The target is an L,D-TPase catalytic domain-containing protein from Aquisalinus.

Target sequence: MQLKVTARKSEPRGVISVRDRHFDCALGPAGIVRRKSEGDGGTPLATMPLLQVYFRPDHVDRPQTRLTTVPLLPNMGWCDDPASPAYNRLVHLPFGGSHERMWRDDHAYDICVVLGWNYDKPRAGDGSAIFFHLAREDYSPTEGCIAVSMDDMLAILKQCGTGSEMHTLYAD

Starting nanobody, numbered sequentially along its chain: EVQLQASGGGLVQAGGSLRLSCAASRSGFSRNTMGWYRQAPGKQRELVASIYPLGATYYPDSVKGRFAISRDNAENTVYLQMNSLKPEDTAVYYCNTRYREGPNFWGQGTQVTVSS

Here is the predicted structure of the unmutated complex.
């Protein structure tokens, strides 16, 4: 299954196309970018495998999908420290390097899909923590992730399994 | 605990300009996204500008072309230049900071009132 994400250059809003269905999404404020760097506010121009799905078991039921699902725990974080051997990996808190906490106070990571950007052999500074997660109600920009509503996430994940990929590209 | 202090609000006639500033109580925010939000009475807080660590900015259509966000990392301060102000810009303006998609930290707001 290929999920196509299209946006005009520099546009922080895009569309995910799955077969004949279309879903609005939020992107990073710089839109889709050719050369991703840590902190640049861009969503990578890439084909990225959908990896495991994290979910908040205290907020939502396990999503229906053929992807591997993993319940979030309060001690889970994601390392974004380019100097760490755990760069762009799940870590358990407390953690001595720079990281974000995945057990959030809001709902953005109630469902959080890891995308395989800079994942297999991470290059320091080329970007980390590129996820497919839940959008804010106003669809304001992410930090570079791709975000949709809860209803759209559930509809998309029903069609995803091993080998599913997200393909970002420029519109017109 | 970080504290953010917004200042520079006031009363201004429609078409006028104001410059807001927001100083952090301590350093270390060069890797944070900084933002300005506003809230009118009875409404939800809405984003009006963001500035990302490497300088990318975002503005919603309601203020695009009229507002400009900037940051001074040496002074731990973020600014909002507001031009061509309209009565609908009347609100309490708040600055915030966040690290990546992490938790938001909010400052105390500053009132902006735009008279017709």
């Amino acid at each position: 299954m290929q999920l196509k994400v299209t946006a005009r250059k520099s546009e922080p809003r895009g569309v995910i196309s799955v077969r004949d269905r279309h879903f609005d999404c939020a992107l990073g404020p710089a839109g889709i970018v050719r050369r991703k760097s840590e902190g640049d506010g861009g969503t990578p121009l890439a084909t990225m495998p959908l990896l495991q799905v994290y979910f908040r078991p205290d907020h939502v039921d396990r999503p229906q999908t053929r992807l591997t699902t993993v319940p979030l725990l309060p001690n889970m974080g994601w390392c974004d420290d380019p100097a760490s051997p755990a760069y762009n990996r799940l870590v358990h808190l407390p953690f001595g390097g720079s990281h974000e906490r995945m057990w959030r106070d809001d709902h953005a990571y109630d469902i959080c899909v890891v995308l395989g950007w800079n994942y297999d052999k991470p290059r320091a500074g080329d970007g980390s923590a590129i996820f497919f997660h839940l959008a804010r109600e106003d669809y304001s920009p992410t930090e570079g992730c791709i975000a949709v509503s809860m209803d759209d996430m559930l509809a998309i994940l029903k069609q995803c399994g091993t080998g599913s990929e997200m393909h970002t590209l420029y519109a017109d | 605990e970080v504290q953010l202090q917004a200042s520079g609000g006031g009363l201004v006639q429609a078409g006028g300009s104001l410059r807001l500033s927001c100083a952090a109580s301590r350093s270390g925010f060069s890797r944070n996204t900084m933002g300005w939000y506003r809230q009118a009475p009875g409404k939800q807080r809405e984003l009006v500008a963001s500035i990302y660590p490497l300088g990318a900015t975002y503005y919603p259509d309601s203020v695009k072309g009229r507002f400009a966000i900037s940051r001074d990392n040496a002074e731990n301060t973020v600014y909002l230049q507001m031009n061509s102000l309209k009565p609908e810009d009347t609100a309490v303006y708040y600055c915030n900071t966040r690290y990546r998609e992490g938790p938001n930290f909010w400052g105390q707001g500053t009132q902006v009132t735009v008279s017709s």

Every structure and binding outcome described here is a computational prediction rather than a measurement.

## Round 1: R98Y/R100N

R98Y/R100N likely makes the nanobody a far looser binder than the starting design, which remains the incumbent. Both arginines lie in CDR3, where Arg98 forms a salt bridge with target Glu143, and Arg100 with target Glu38, Asp80 and Glu100. The variant cannot be placed reliably on the target. Removing positive charge from beside these acids is a plausible cause, though the two swaps cannot be judged separately.

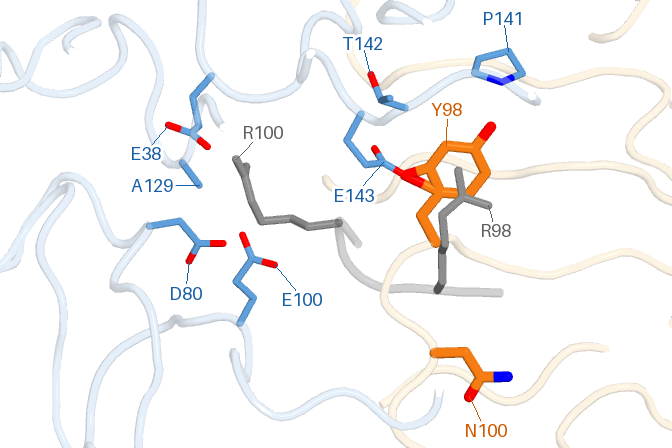
R98Y/R100N, with old side chains in gray, new ones in orange, and target residues including Glu38, Asp80, Glu100 and Glu143 in blue. Each close-up shows one of several predicted models, with close polar atoms joined by dashes; some don't hold up in repeat predictions, and the text doesn't count them.

## Round 2: A56V

The main point about A56V is that it is predicted to strengthen the interaction. In CDR2, Ala56 only grazes target Asp40, whereas valine rests against target Pro29 and Ala30. The branched side chain probably covers this small nonpolar patch better than a methyl group can. The variant becomes the incumbent.

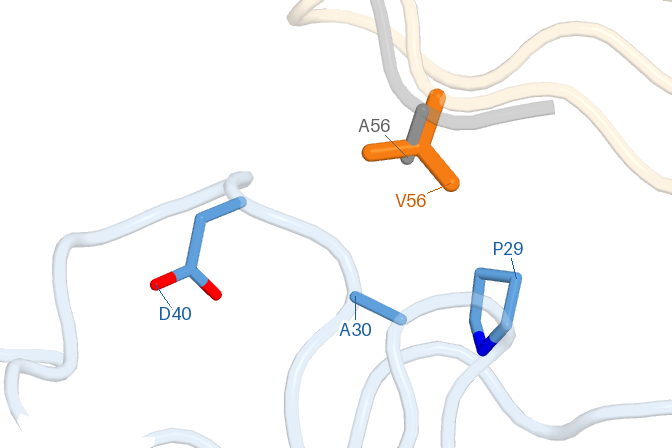
A56V beside target Pro29, Ala30 and Asp40.

## Round 3: L54K

With L54K on the binder, predicted binding stays level with the incumbent. Lysine preserves the packing of CDR2 Leu54 against target Gly39 and Asp40, and adds hydrogen bonds to target Ser37 and the Glu38 backbone. These bonds may only repay the cost of taking water from a charged group. The swap is not adopted.

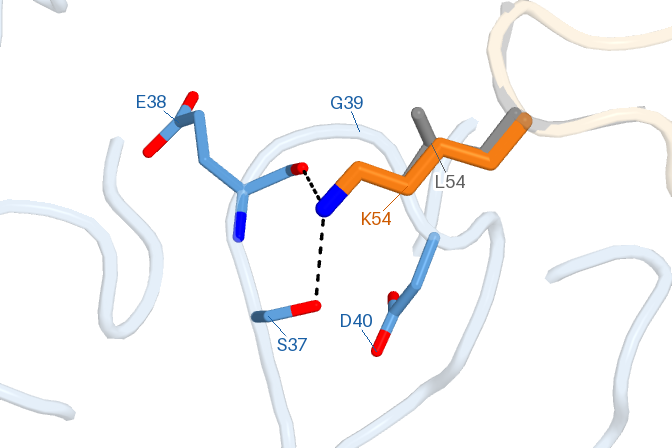
L54K beside target Ser37, Glu38, Gly39 and Asp40.

## Round 4: R100N/E101Y

In brief, the prediction for R100N/E101Y is far worse. The swaps remove the salt-bridging Arg100 and its CDR3 neighbour Glu101, which pairs with target Arg136 and lies against target His133, Thr142 and Glu143. No dependable binding arrangement emerges, perhaps because two complementary charges disappear at once. The incumbent stands.

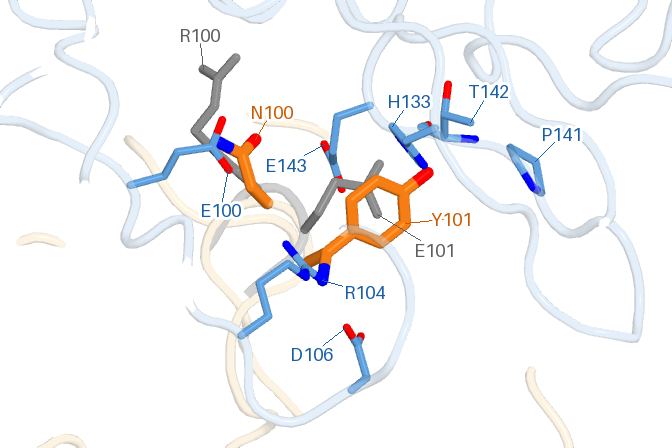
R100N/E101Y with target Glu100, Arg104, His133 and Glu143.

## Round 5: E101G

The modelled interaction between the target and the E101G variant suffers. Glycine makes backbone hydrogen bonds to target Glu100 and Arg104, but has no side chain to reach target Arg136 or reproduce the glutamate's packing. In this design the backbone bonds appear insufficient to compensate, and the glutamate stays.

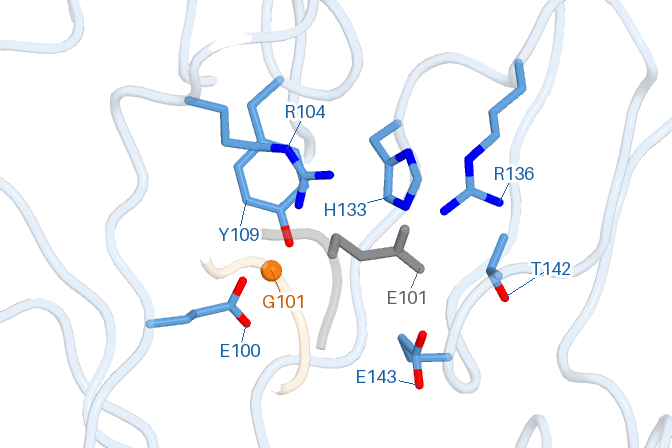
E101G with target Glu100, Arg104, His133 and Arg136.

## Round 6: L54K/P103D

L54K/P103D is expected to give a tighter binder than the incumbent, and both swaps are carried forward. Lys54 repeats its contacts from round 3. In CDR3, Pro103 has no lasting partner, whereas aspartate forms a salt bridge with target Arg101. Since L54K alone is neutral, the gain probably depends on Asp103, either by itself or together with the lysine.

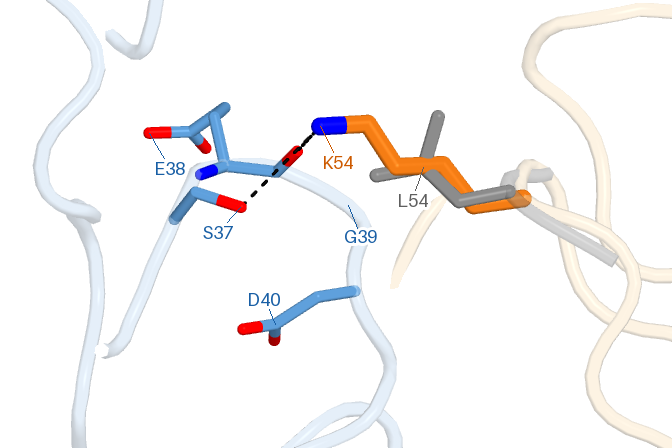
The L54K swap with target Ser37, Glu38, Gly39 and Asp40.

## Round 7: N104R

What matters about N104R is that it weakens the predicted interaction. Asn104 in CDR3 only brushes target Asp106, while arginine presses against target Arg136, bringing two positive charges together. Binder Asp103 also meets the like-charged target Asp105, and binder Glu101 loses its packing against target His133. Repulsion plausibly outweighs the added contact, and the swap is dropped.

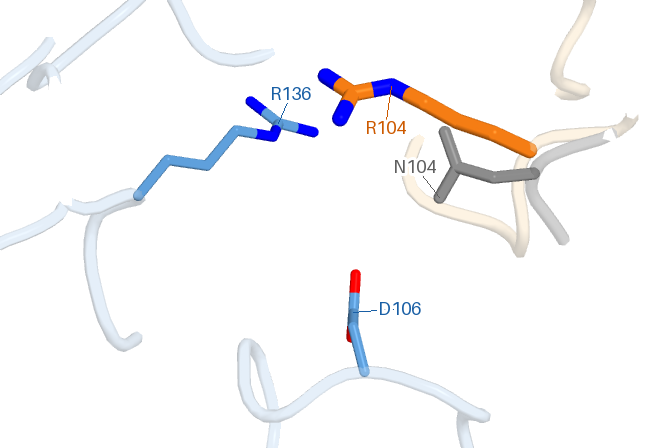
N104R beside target Asp106 and Arg136.

## Round 8: E101G

With E101G on the binder that now carries Lys54 and Asp103, computed binding falls far below the incumbent. The position keeps only its backbone hydrogen bond to target Arg104, giving up the bridge to target Arg136 and packing against target Tyr109, His133, Thr142 and Glu143. Binder Tyr52 also loses a hydrogen bond to the target Pro141 backbone. Nothing seems to replace these contacts, and the incumbent holds.

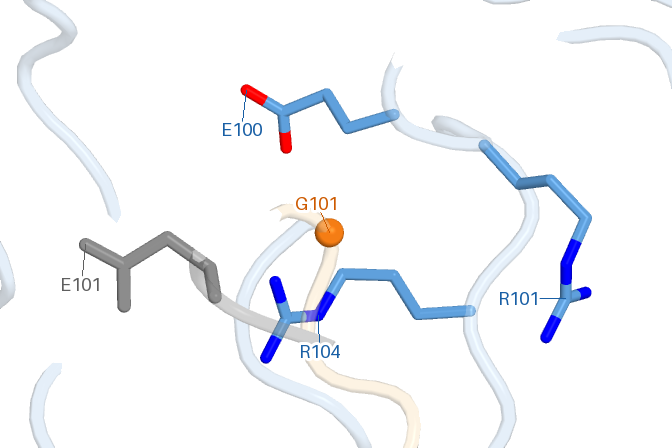
E101G with target Glu100, Arg101 and Arg104, the old binder superimposed on the new pose.

## Round 9: Y99K/N104E

Summed up, Y99K/N104E is predicted to be much worse. Tyr99 in CDR3 hydrogen-bonds to target Asp80 and Ser98 and leans on Asp80. Lysine keeps the Ser98 bond and reaches the target His99 backbone, but leaves Asp80 despite their opposite charges. Binder Glu104 finds no stable partner, and binder Asp103 loses its bridge to target Arg101. Either swap could be responsible, and neither is kept.

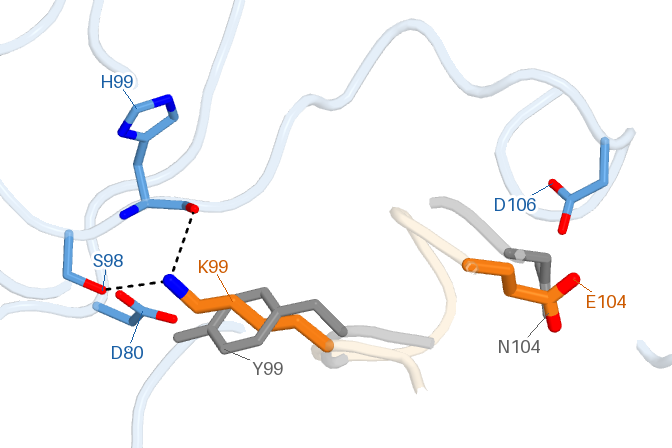
Y99K/N104E with target Asp80, Ser98, His99 and Asp106.

## Round 10: Y99E/E101N

The predicted interaction with the Y99E/E101N variant suffers severely. Its placement is too uncertain for new contacts to be assigned. The old ones suggest two possible costs: Y99E puts an acid where tyrosine meets target Asp80, and E101N removes the charge paired with target Arg136. The incumbent is unchanged.

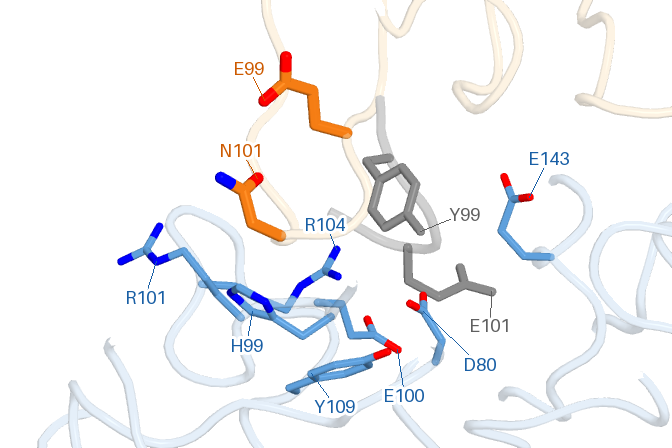
Y99E/E101N superimposed on the earlier design's pose, with target Asp80, His99, Arg104 and Glu143.

## Round 11: R100N

R100N alone likely yields a much looser binder than the incumbent. Asparagine still lies against target Glu100, but the salt bridges to target Glu38 and Asp80 vanish, as does the bond from binder Tyr52 to target Pro141. This acidic cluster appears to need a long, positive side chain, which would also fit rounds 1 and 4. Arg100 is retained.

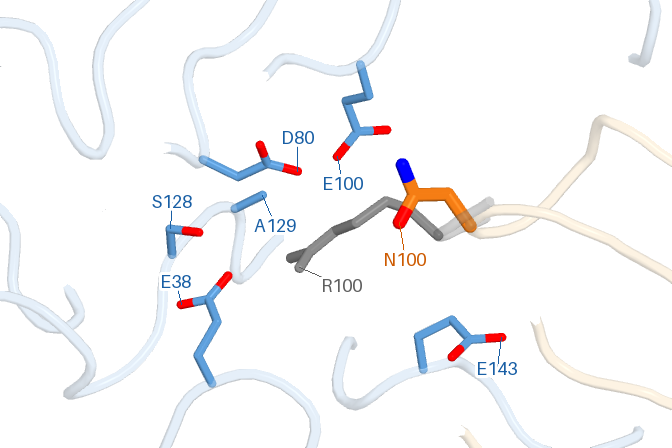
R100N with target Glu38, Asp80, Glu100 and Ser128.

## Round 12: G102E

The central finding for G102E is that it strengthens the modelled interaction. Gly102 in CDR3 makes only glancing contact with target Arg104 and Asp106. Glutamate settles against that arginine and forms a salt bridge with target Arg101, which binder Asp103 relinquishes. Although binder Tyr52 loses its bond to target Pro141, an acid here seems well placed to engage both arginines. The variant becomes the incumbent.

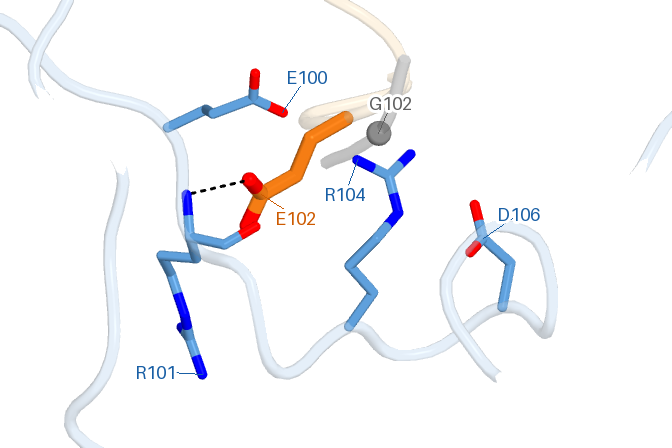
G102E with target Glu100, Arg101, Arg104 and Asp106.

## Round 13: N32R/E101G

With N32R/E101G on the binder, predicted binding drops relative to the incumbent. Position 32 in CDR1 has no persistent target contact as either residue. Binder Gly101 gives up the glutamate's packing and salt bridge, though its backbone bonds to target Arg104 and Arg136, and binder Asp103 now bridges to Arg136. This round alone cannot assign the loss to either swap, and both are discarded.

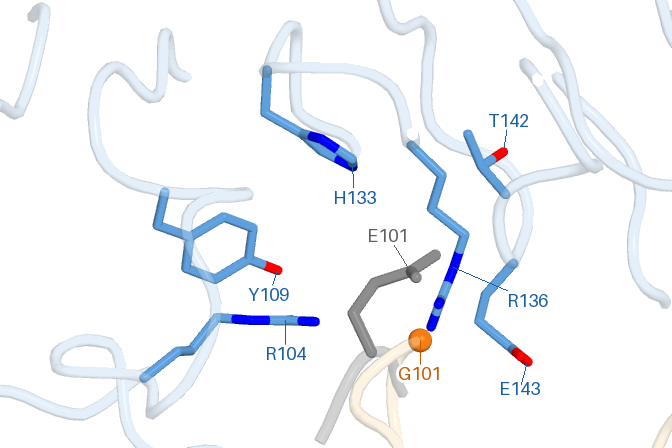
The E101G swap with target Arg104, His133, Arg136 and Glu143.

## Round 14: E101G

In a word, the prediction for E101G on the present incumbent is neutral. The glycine backbone bonds to target Arg104 and Arg136, and binder Glu102 gains a hydrogen bond to the target Asp105 backbone. The swap also removes an acid from beside target Glu143. These changes may offset the lost side chain in a way unavailable in rounds 5 and 8, where Glu102 is absent. Without a gain, Glu101 stays.

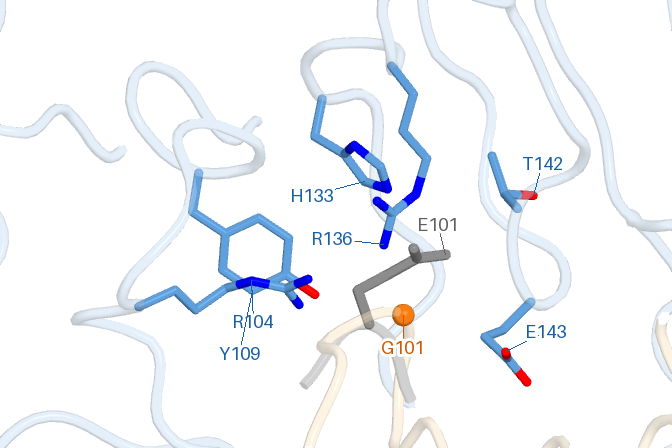
E101G with target Arg104, Tyr109, Arg136 and Glu143.

## Round 15: Y52S

The computed interaction between the target and the Y52S variant is essentially unaffected. Tyr52 in CDR2 lies against target Pro29 and Glu143, whereas serine scarcely reaches target Gly39. The ring therefore seems to contribute less than its contacts suggest. The incumbent keeps its tyrosine.

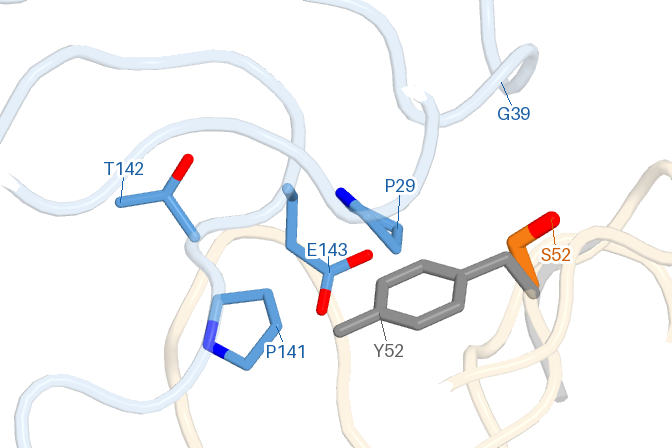
Y52S with target Pro29, Gly39 and Glu143.

## Round 16: N32R

N32R alone is expected to make the nanobody a far looser binder than the incumbent. Neither residue engages the target steadily, so local contacts do not explain the result. Elsewhere, binder Arg31 and Glu102 lose their salt bridges to target Asp80 and Arg101, respectively, and binder Glu101 parts from target His133. An indirect disturbance of the binding loops is plausible, and may also underlie round 13. The swap is rejected.

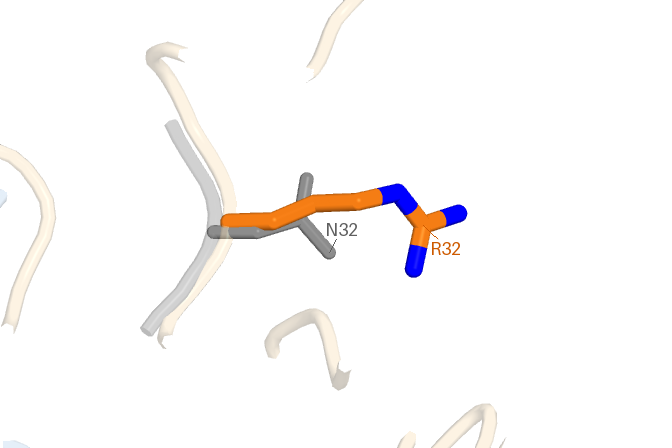
N32R, with no target residue near enough to be drawn.

## Round 17: G28L/E101G

The point to note about G28L/E101G is that it greatly weakens the predicted interaction. Position 28 in CDR1 has no lasting target contact before or after, and binder Gly101 bonds only to target Arg104. Binder Arg31 loses its links to target Asp80 and Ser98, and binder Tyr99 its bond to Asp80. Because E101G alone is neutral on this incumbent, Leu28 is implicated, alone or in combination, perhaps by restricting a loop shape that glycine allows. Neither swap is kept.

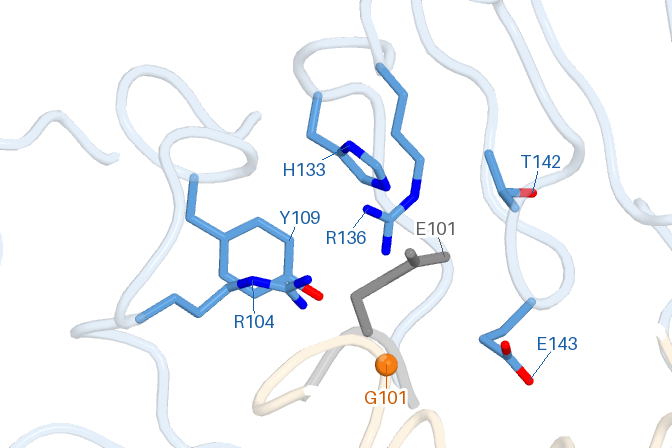
The E101G swap with target Arg104, His133, Arg136 and Thr142.

## What the target asks of a binder

The best design is that of round 12. It carries L54K/A56V/G102E/P103D and is predicted to bind far better than the starting nanobody, with a confidently modelled interface.

Final sequence: EVQLQASGGGLVQAGGSLRLSCAASRSGFSRNTMGWYRQAPGKQRELVASIYPKGVTYYPDSVKGRFAISRDNAENTVYLQMNSLKPEDTAVYYCNTRYREEDNFWGQGTQVTVSS

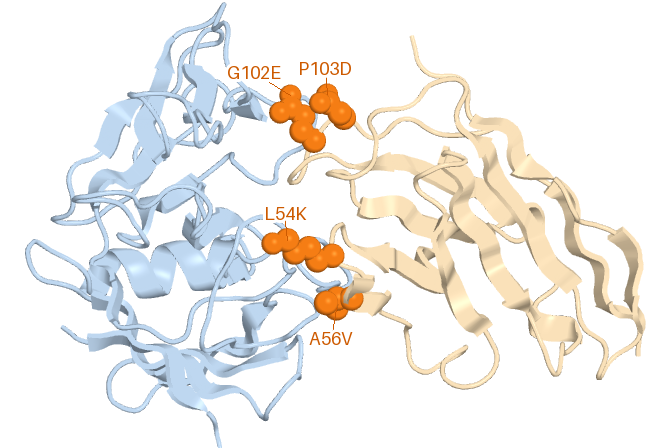
The final complex, with the target in pale blue, the binder in pale orange and side chains that differ from the start as orange spheres.

The predictions favor a CDR3 that matches two oppositely charged regions of the target. The acidic region around target Glu38 and Asp80 calls for binder Arg100, with Tyr99 and the CDR1 residue Arg31 also engaging Asp80. The basic region of target Arg101, Arg104 and Arg136 suits acids at binder positions 101 to 103, although Glu101 appears dispensable once Glu102 is present. In CDR2, the models prefer a compact nonpolar valine at position 56 against target Pro29 and Ala30, while accepting leucine or lysine at 54 and tyrosine or serine at 52.

The predictions disfavor replacing Arg100 with a short neutral residue, placing a positive charge at binder position 104 beside target Arg136, and removing Glu101 without compensation. Charged replacements for Tyr99 also fare poorly, though they appear only in paired swaps. Larger residues at CDR1 position 32, and probably 28, carry a predicted cost even though neither position makes steady contact with the target.